# Nanobody variants against a bacterial DUF968 domain-containing protein

Target, DUF968 domain-containing protein: MRKADKSHMNRIAEIGCILCDHLGYGRTPAHLHHIREGQGMSQRASNFLVVPLCPEHHQGNSGVHGLGEKGFYTRYKLSELDLLAMTIEKLYDNIR

Starting binder, a nanobody (VHH): EVQLVESGGGLVQAGGSLRLSCVASGITSGLIGFAWYRQPPGNERDWVATIVYRVKVYADSVKGRFTVSRDNAKNTLYLQMNSLEPEDTATYYCWDIERDIWGQGTLVTVSS

Backbone model:
Amino acid sequence: MRKADKSHMNRIAEIGCILCDHLGYGRTPAHLHHIREGQGMSQRASNFLVVPLCPEHHQGNSGVHGLGEKGFYTRYKLSELDLLAMTIEKLYDNIR
Amino acid sequence: EVQLVESGGGLVQAGGSLRLSCVASGITSGLIGFAWYRQPPGNERDWVATIVYRVKVYADSVKGRFTVSRDNAKNTLYLQMNSLEPEDTATYYCWDIERDIWGQGTLVTVSS
Repeated sequence: MRKADKSHMNRIAEIGCILCDHLGYGRTPAHLHHIREGQGMSQRASNFLVVPLCPEHHQGNSGVHGLGEKGFYTRYKLSELDLLAMTIEKLYDNIR
Repeated sequence: EVQLVESGGGLVQAGGSLRLSCVASGITSGLIGFAWYRQPPGNERDWVATIVYRVKVYADSVKGRFTVSRDNAKNTLYLQMNSLEPEDTATYYCWDIERDIWGQGTLVTVSS
């Protein structure tokens, strides 16, 4: 993993779960979820297509893996790309 | 190695439009994450917009007026600037986020 990839992923992880933040649950520890949109691009591209999700919203029954793409959108009205946009906005609002 | 070259800057009256280009040379893989920053005279660089894959995010000060896009066939990133204001006067830089490489900048001057 390149130095720039590590720095980006560390900054993403420091945000905490982006869905918990959206839902008003406060800051929660997060894992990094590589979004499935954009699969088939270069391997380097996939390292920047990540969103921070807590274990429940990542792998749990109410998360991206448990609900699947359509179920997740139905429940939250958010796609993985929406989560990515929210993540980027949070990341760059903190950069001065 | 990758090099970024901005162009399209110039003098424009308030209310006008400009399109900036950032041409990336030396790219061996697809363009994924790029940003535009600007540095007003005598001030620090400010974030303007970011594009990652198909996702575009903008600073509040430029939302609705600026649009970022890219043409992967030409390895070119664009910033379309509409409804320009004197406060948009700055040197505009593109930044390759993945490679941590900056362009040399292109000056935009907006007169009243």

Numbering runs sequentially along each chain as shown, so binder positions don't follow an antibody scheme.

## The site

In the starting model, CDR2 lies along a mostly hydrophobic target surface. Val52, Val55 and Val57 of the binder share Ile88, with Leu81, Leu84 and Ala85 nearby. Binder Tyr53 hydrogen-bonds to target Glu37 and contacts Gly38, Met41 and Leu49, while binder Arg54 forms a salt bridge with Glu37. In CDR1, Ile32 rests on Met41 and Ala45. In CDR3, Ile97 and Glu98 meet Phe48, and Trp95 meets Tyr92.

The structures are computed, and so are the rankings: they express how good an interface looks to a model, and no experiment supports them. Each variant is built on the running best and compared with it.

## Phe34Met + Val52Ile + Tyr53Val + Ile97Asn

Phe34Met, Val52Ile, Tyr53Val and Ile97Asn together give a predicted loss, so the start remains the running best. Phe34 has no steady target contact, but the other three touch the target, and the variant has no reliable pose to show what replaces them. One likely factor is that Val53 cannot make the side-chain hydrogen bond that Tyr53 makes to Glu37.

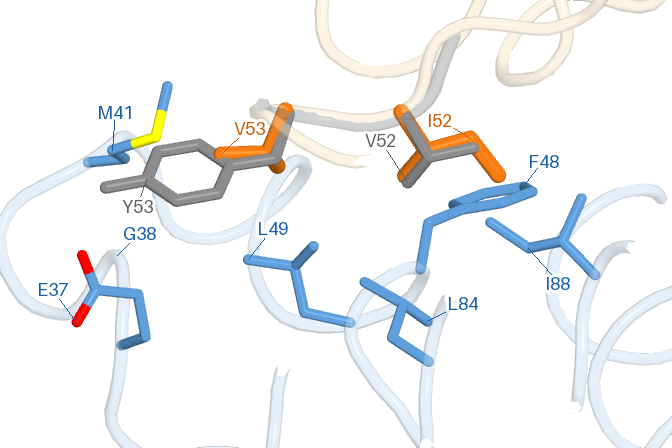
Val52Ile and Tyr53Val near target Glu37, Met41, Leu49 and Ile88, laid onto the earlier pose, with the old side chains gray, the new ones orange and the target blue. The close-ups each come from a single predicted structure, whose polar contacts are dashed; the discussion ignores those that don't recur across predictions.

## Thr28Arg + Ser29Gly + Val52Ala + Val57Ile

Combining Thr28Arg, Ser29Gly, Val52Ala and Val57Ile also brings a predicted loss, and none is kept. The two CDR1 positions contribute little beforehand: Thr28 has no steady contact and Ser29 only grazes Ser42. In CDR2, Val52 touches Ile88, and Val57 touches Ala85, Ile88 and Glu89. The new pose is unreliable, but the smaller Ala52 probably covers less of Ile88.

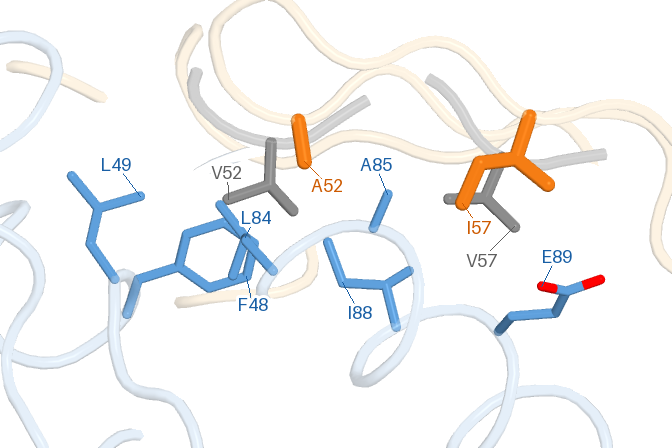
Val57Ile and Val52Ala beside target Leu84, Ala85, Ile88 and Glu89.

## Val52Ile + Tyr53Val + Arg54Asp + Val57Tyr

With Val52Ile, Tyr53Val, Arg54Asp and Val57Tyr, all in CDR2, there is a predicted loss and the start stands. Every position changed has a target contact beforehand, and no trustworthy pose shows the new ones. Arg54Asp puts a negative charge where Arg54 pairs with the negative Glu37, which may cause repulsion.

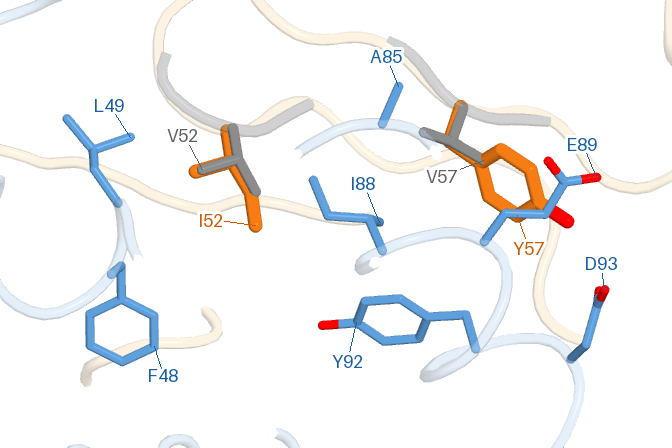
Val57Tyr and Val52Ile near target Ala85, Ile88, Glu89 and Tyr92, laid onto the earlier pose.

## Ser29Ala + Tyr53Met + Arg54Asn + Val57Leu

Ser29Ala, Tyr53Met, Arg54Asn and Val57Leu are a predicted loss as a set, and the start carries on unchanged. Val57Leu keeps a hydrophobic side chain near Ala85 and Ile88. Arg54Asn, however, removes the positive charge, so the salt bridge with Glu37 is presumably gone. The model offers no dependable pose to confirm this.

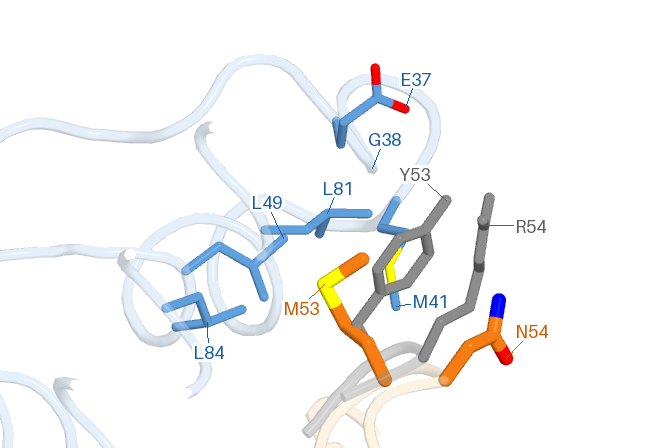
Tyr53Met and Arg54Asn near target Glu37, Gly38, Met41 and Leu49.

## Thr28Gln + Tyr53Ser + Glu98Val

The variant with Thr28Gln, Tyr53Ser and Glu98Val shows a predicted loss and is dropped. Thr28 has no steady contact to lose. Ser53 is much smaller than Tyr53 and probably cannot cover Met41, Leu49 and Leu81 as well. Glu98 sits against Phe48 in CDR3; what Val98 does here is unclear, because the pose is not reliable.

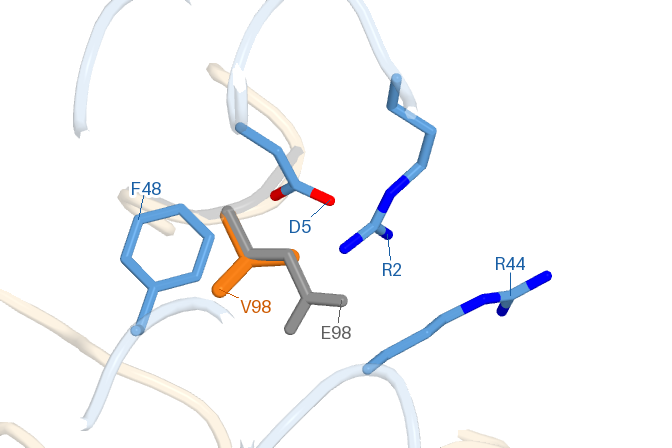
Glu98Val near target Arg2, Asp5, Arg44 and Phe48, laid onto the earlier pose.

## Ile32Val + Ile97Leu + Asp100Glu

Ile32Val, Ile97Leu and Asp100Glu together produce a large predicted gain, and all three carry forward into a new running best. Asp100 has no steady contact, whereas Glu100 forms a salt bridge with target Arg11, as opposite charges allow. Val32 now meets Arg44, Ala45 and Phe48, and Leu97 stays on Phe48.

The binder also shifts. Framework Arg45 reaches Tyr92, and Trp47 reaches Ala85 and Ile88, while Thr50, Val52 and Tyr53 each give up a contact. The gain therefore cannot be assigned to one mutation.

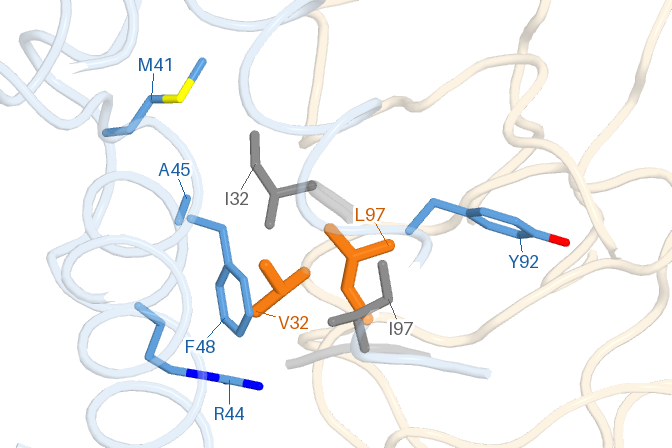
Ile32Val and Ile97Leu around target Met41, Arg44, Ala45 and Phe48.

## Gly30Glu + Tyr53His + Arg54Pro + Glu98Val

Gly30Glu, Tyr53His, Arg54Pro and Glu98Val give a further predicted gain, and all four join the running best. Glu98 had been paired with Arg2 and Arg44, though close to the like-charged Asp5; Val98 instead sits on Phe48. Gly30 loses its backbone hydrogen bond to Arg44, but Glu30 forms a salt bridge with Arg2. Charge pairing at 30 and a hydrophobic residue at 98 may divide the work well, though the variant doesn't separate them.

His53 has no steady contact, where Tyr53 touched Met41 and Ala45. Pro54 makes only marginal contact with Gly38 and Gln39.

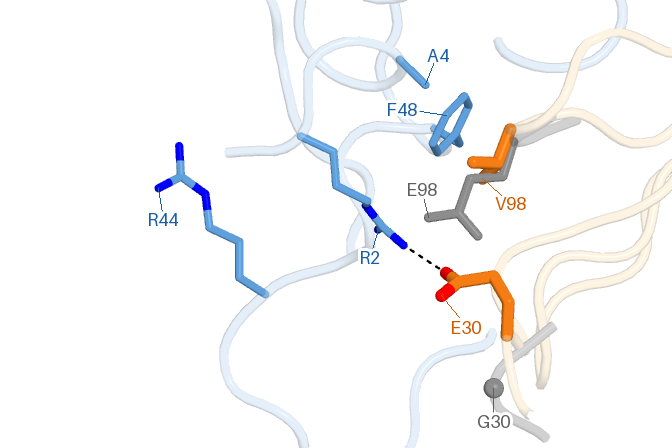
Glu98Val and Gly30Glu near target Arg2, Ala4, Arg44 and Phe48.

## Val32Thr + Thr50Tyr + Val52Thr + Tyr58Arg

For Val32Thr, Thr50Tyr, Val52Thr and Tyr58Arg, the result is a large predicted loss, and the running best is unchanged. Val32 rests on Phe48 and Val52 on Leu49, so two hydrophobic contacts receive the more polar threonine, a probable weakness. Thr50 and Tyr58 only graze Ile88 and Ala85. No pose is reliable enough to show the new contacts.

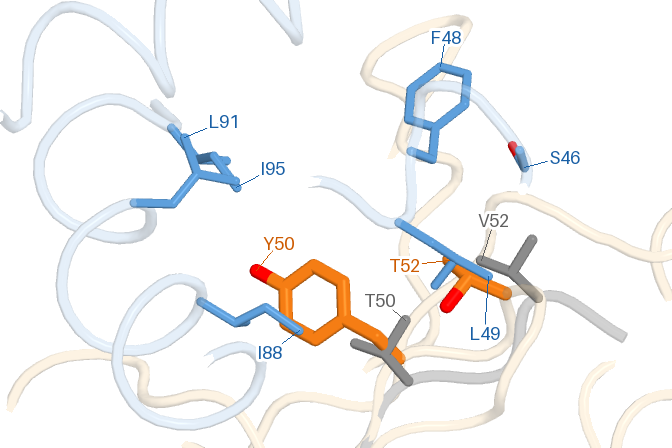
Val52Thr and Thr50Tyr near target Phe48, Leu49 and Ile88, laid onto the earlier pose.

## Val32Ile + Val55Asn + Tyr58Glu + Leu97Ala

Val32Ile, Val55Asn, Tyr58Glu and Leu97Ala bring a large predicted loss, so none is retained. Val55 sits on Gly38 and Leu49, and Leu97 on Phe48. Polar Asn55 and small Ala97 probably serve those hydrophobic contacts less well. Val32Ile restores the starting residue, but its own effect is hidden by the others and by the uncertain pose.

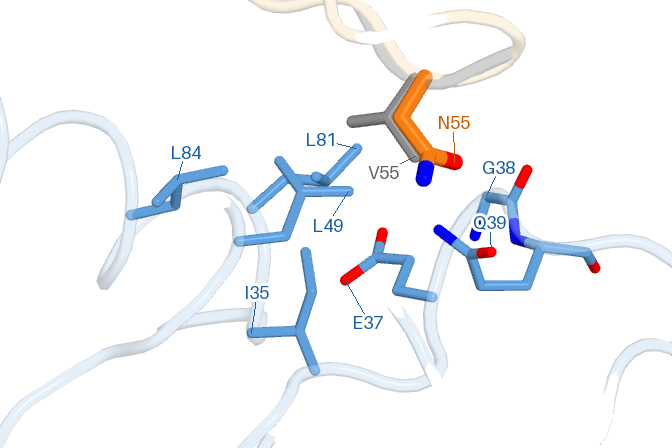
Val55Asn near target Glu37, Gly38, Gln39 and Leu49, laid onto the earlier pose.

## Glu30Asp + Thr50Ser + Lys56Arg + Tyr58Met

Glu30Asp, Thr50Ser, Lys56Arg and Tyr58Met end in a large predicted loss, and the running best holds. Asp30 keeps the charge but not the salt bridge with Arg2, perhaps because its side chain is shorter. Arg56 and Met58 have no steady contact, while Ser50 gains Tyr92.

The pose moves too. Tyr37 hydrogen-bonds to the backbone of Tyr92 and touches Ile95, and Val52 meets Ile88, but Arg45 loses Tyr92 and Trp47 loses Ala85 and Ile88.

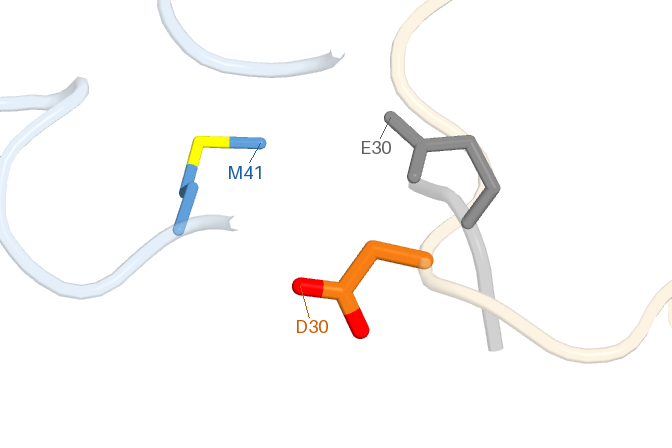
Glu30Asp with target Met41, the old binder laid onto the new pose.

## Val32Arg + Trp95Met + Leu97Tyr + Val98Glu

A large predicted loss follows Val32Arg, Trp95Met, Leu97Tyr and Val98Glu, and all four are set aside. Trp95 has no steady contact in the running best, but Val32, Leu97 and Val98 all gather on Phe48. Placing charged Arg32 and Glu98 beside that aromatic residue probably disrupts the hydrophobic cluster, though the pose is too uncertain to show how.

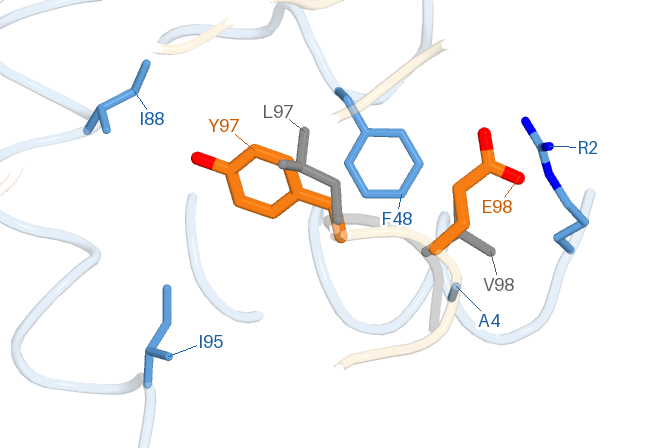
Leu97Tyr and Val98Glu near target Arg2, Ala4 and Phe48, laid onto the earlier pose.

## Val32Asn + Val55Ser + Leu97Ser

Val32Asn, Val55Ser and Leu97Ser amount to a large predicted loss; the running best stays. All three replace a hydrophobic side chain that touches the target: Val32 and Leu97 on Phe48, Val55 on Gly38 and Leu49. The likely problem is polarity on a hydrophobic surface, but no dependable pose shows which position matters most.

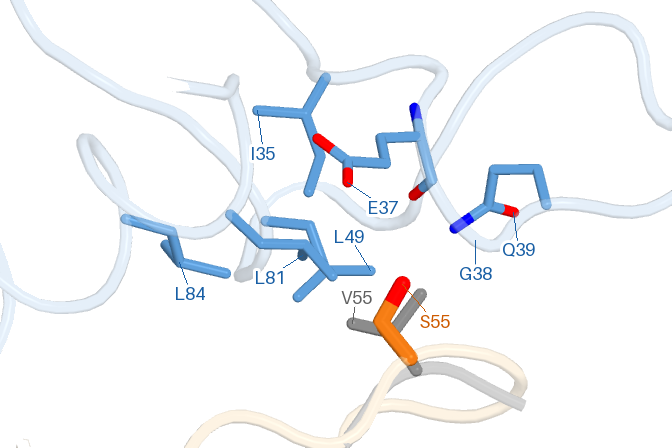
Val55Ser near target Gly38, Gln39, Leu49 and Leu81, laid onto the earlier pose.

## Glu30Trp + Val55Asn + Ala59Tyr + Trp95Ile

Glu30Trp, Val55Asn, Ala59Tyr and Trp95Ile carry a large predicted loss and go no further. Trp30 has no negative charge to pair with Arg2, so that salt bridge is presumably lost. Val55 also gives way to a polar residue at Gly38 and Leu49. Ala59 is only at the edge of Glu89, and Trp95 has no steady contact. The new pose is not dependable.

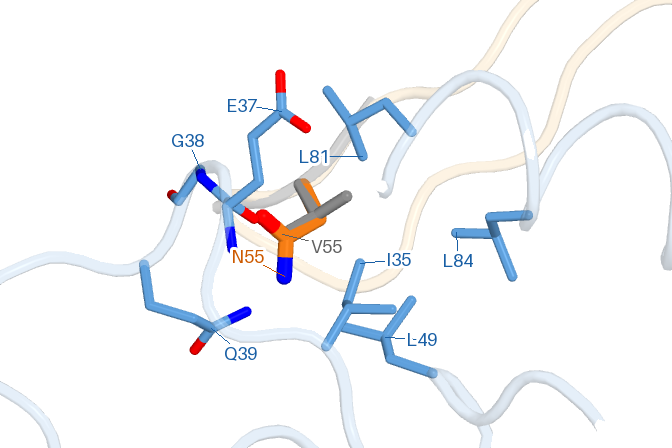
Val55Asn near target Ile35, Gly38, Leu49 and Leu84, laid onto the earlier pose.

## Pro54Ser + Ala59Lys + Leu97Phe + Glu100Lys

Together, Pro54Ser, Ala59Lys, Leu97Phe and Glu100Lys yield a large predicted loss, leaving the running best in place. Glu100 pairs with Arg11, and Lys100 reverses the charge, so repulsion is likely. Phe97 remains hydrophobic opposite Phe48, yet its effect cannot be separated. Pro54 and Ala59 have only marginal contacts beforehand, and the new ones cannot be read with confidence.

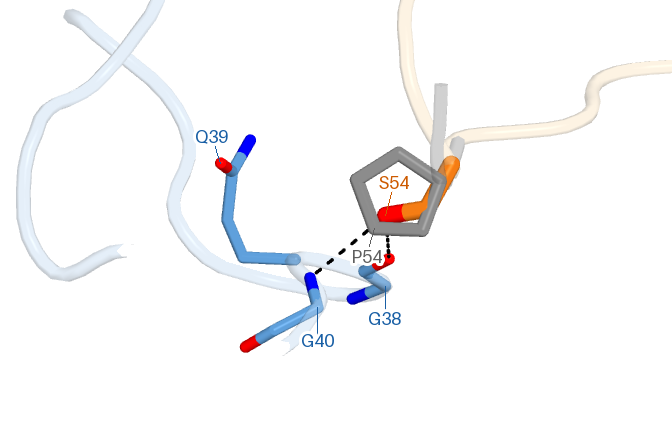
Pro54Ser near target Gly38, Gln39 and Gly40.

## Pro54Asp + Leu97Ile + Val98Glu

Pro54Asp, Leu97Ile and Val98Glu result in a predicted loss, and the running best remains. Here the new contacts are visible. Asp54 hydrogen-bonds to Gln43, Ile97 stays on Phe48, and Glu98 touches Phe48 while forming a salt bridge with Arg2. Glu30 loses its own salt bridge with Arg2, so one pairing seems to replace another. The contacts don't fully explain the loss.

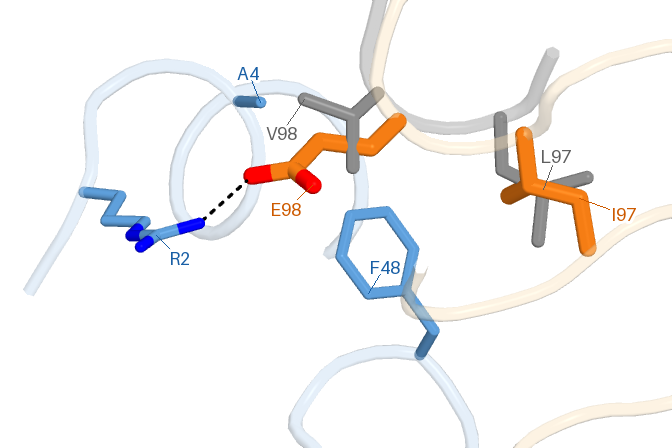
Val98Glu and Leu97Ile near target Arg2, Ala4 and Phe48.

## Val55Asn + Tyr58Glu + Leu97Ser

Val55Asn, Tyr58Glu and Leu97Ser lead to a large predicted loss, and none is adopted. Val55 and Leu97 both give up hydrophobic side chains, at Gly38 and Leu49 and at Phe48 respectively, which is the probable weakness. Tyr58 has only a slight contact with Ala85. Without a reliable pose, the shares stay unknown.

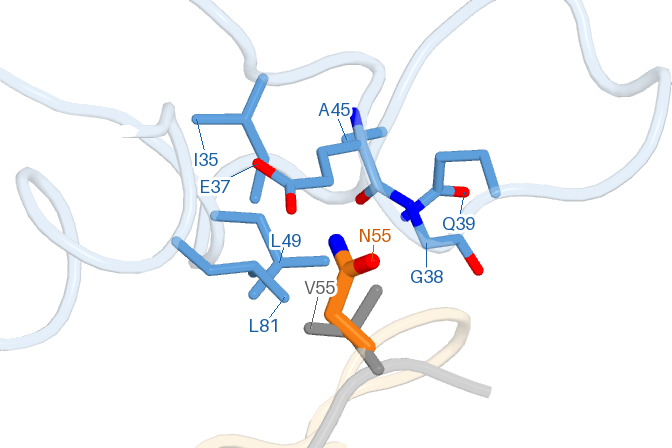
Val55Asn near target Gly38, Gln39, Ala45 and Leu49, laid onto the earlier pose.

## Glu30Asp + Val52Ile + Leu97Asn + Val98Glu

Glu30Asp, Val52Ile, Leu97Asn and Val98Glu cause a large predicted loss, and the running best is kept. Ile52 touches Phe48 as well as Leu49, and Asn97 hydrogen-bonds to Arg11 and meets Tyr92. But residues 97 and 98 both leave Phe48, with Glu98 moving to Ala4, and Asp30 has no steady contact with Arg2. Losing the hydrophobic cover on Phe48 may outweigh the new contacts.

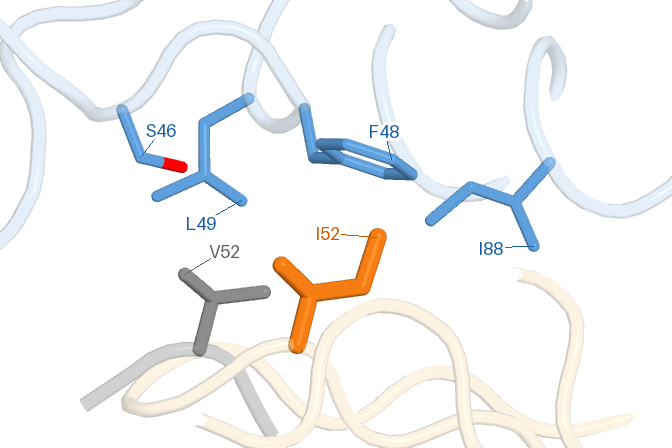
Val52Ile near target Ser46, Phe48, Leu49 and Ile88.

## Val52Ile + Lys56Pro + Val98Glu + Glu100Asp

Val52Ile, Lys56Pro, Val98Glu and Glu100Asp give a large predicted loss, and none is carried forward. Ile52 again touches Phe48 and Leu49, and Glu98 forms a salt bridge with Arg2. Asp100, however, makes only a slight contact with Ile95 and no longer pairs with Arg11, perhaps because it is shorter than Glu100. Pro56 has no steady contact.

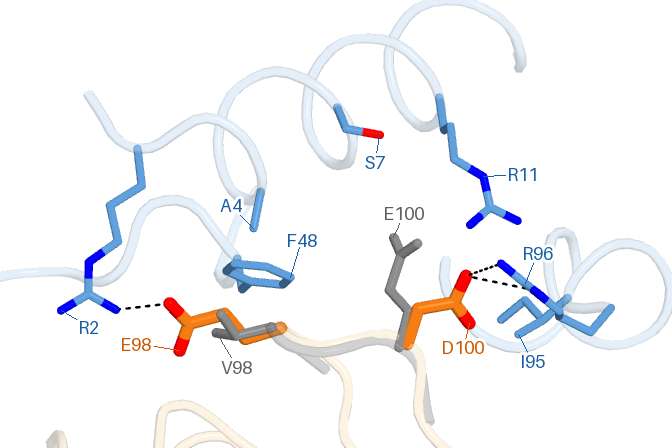
Val98Glu and Glu100Asp near target Arg2, Arg11, Phe48 and Ile95.

## The best design

The best design carries Gly30Glu, Ile32Val, Tyr53His, Arg54Pro, Ile97Leu, Glu98Val and Asp100Glu. It has a large predicted gain over the start, with moderate confidence in its modelled interface.

Final binder: EVQLVESGGGLVQAGGSLRLSCVASGITSELVGFAWYRQPPGNERDWVATIVHPVKVYADSVKGRFTVSRDNAKNTLYLQMNSLEPEDTATYYCWDLVREIWGQGTLVTVSS

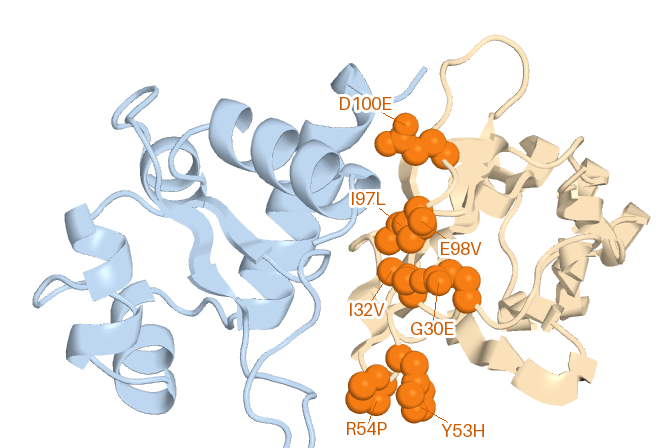
The whole complex, target pale blue and binder pale orange, with the side chains that differ from the start as orange spheres.

## What this target wants from a binder

The predictions favor a hydrophobic cluster on target Phe48, built from Val32, Leu97 and Val98. Polar or charged replacements at these positions appear only in losing variants. Hydrophobic character alone isn't a guarantee, since variants with Ile32, Ile97 or Phe97 also lose. In CDR2, Val52 and Val55 cover Leu49, and Val57 covers Leu84 and Ala85. Asn or Ser at 55 always comes with a loss, and so does the bulkier Ile52, even where it gains a contact.

Around that surface, the predictions favor acidic side chains long enough to pair with arginine: Glu30 with Arg2 and Glu100 with Arg11. Asp loses the pairing at both positions, and Lys100 reverses the charge. Glu98 can also reach Arg2, but after Val98 is in place, every variant that restores Glu98 loses.

Framework Tyr37, Arg45, Trp47 and Trp102 gather near the target's Tyr92 end and are never mutated, so their importance is inferred from contacts alone. His53 and Pro54 contribute little visible contact. Every variant combines several mutations, so these are preferences for whole sets, not measured effects of single residues.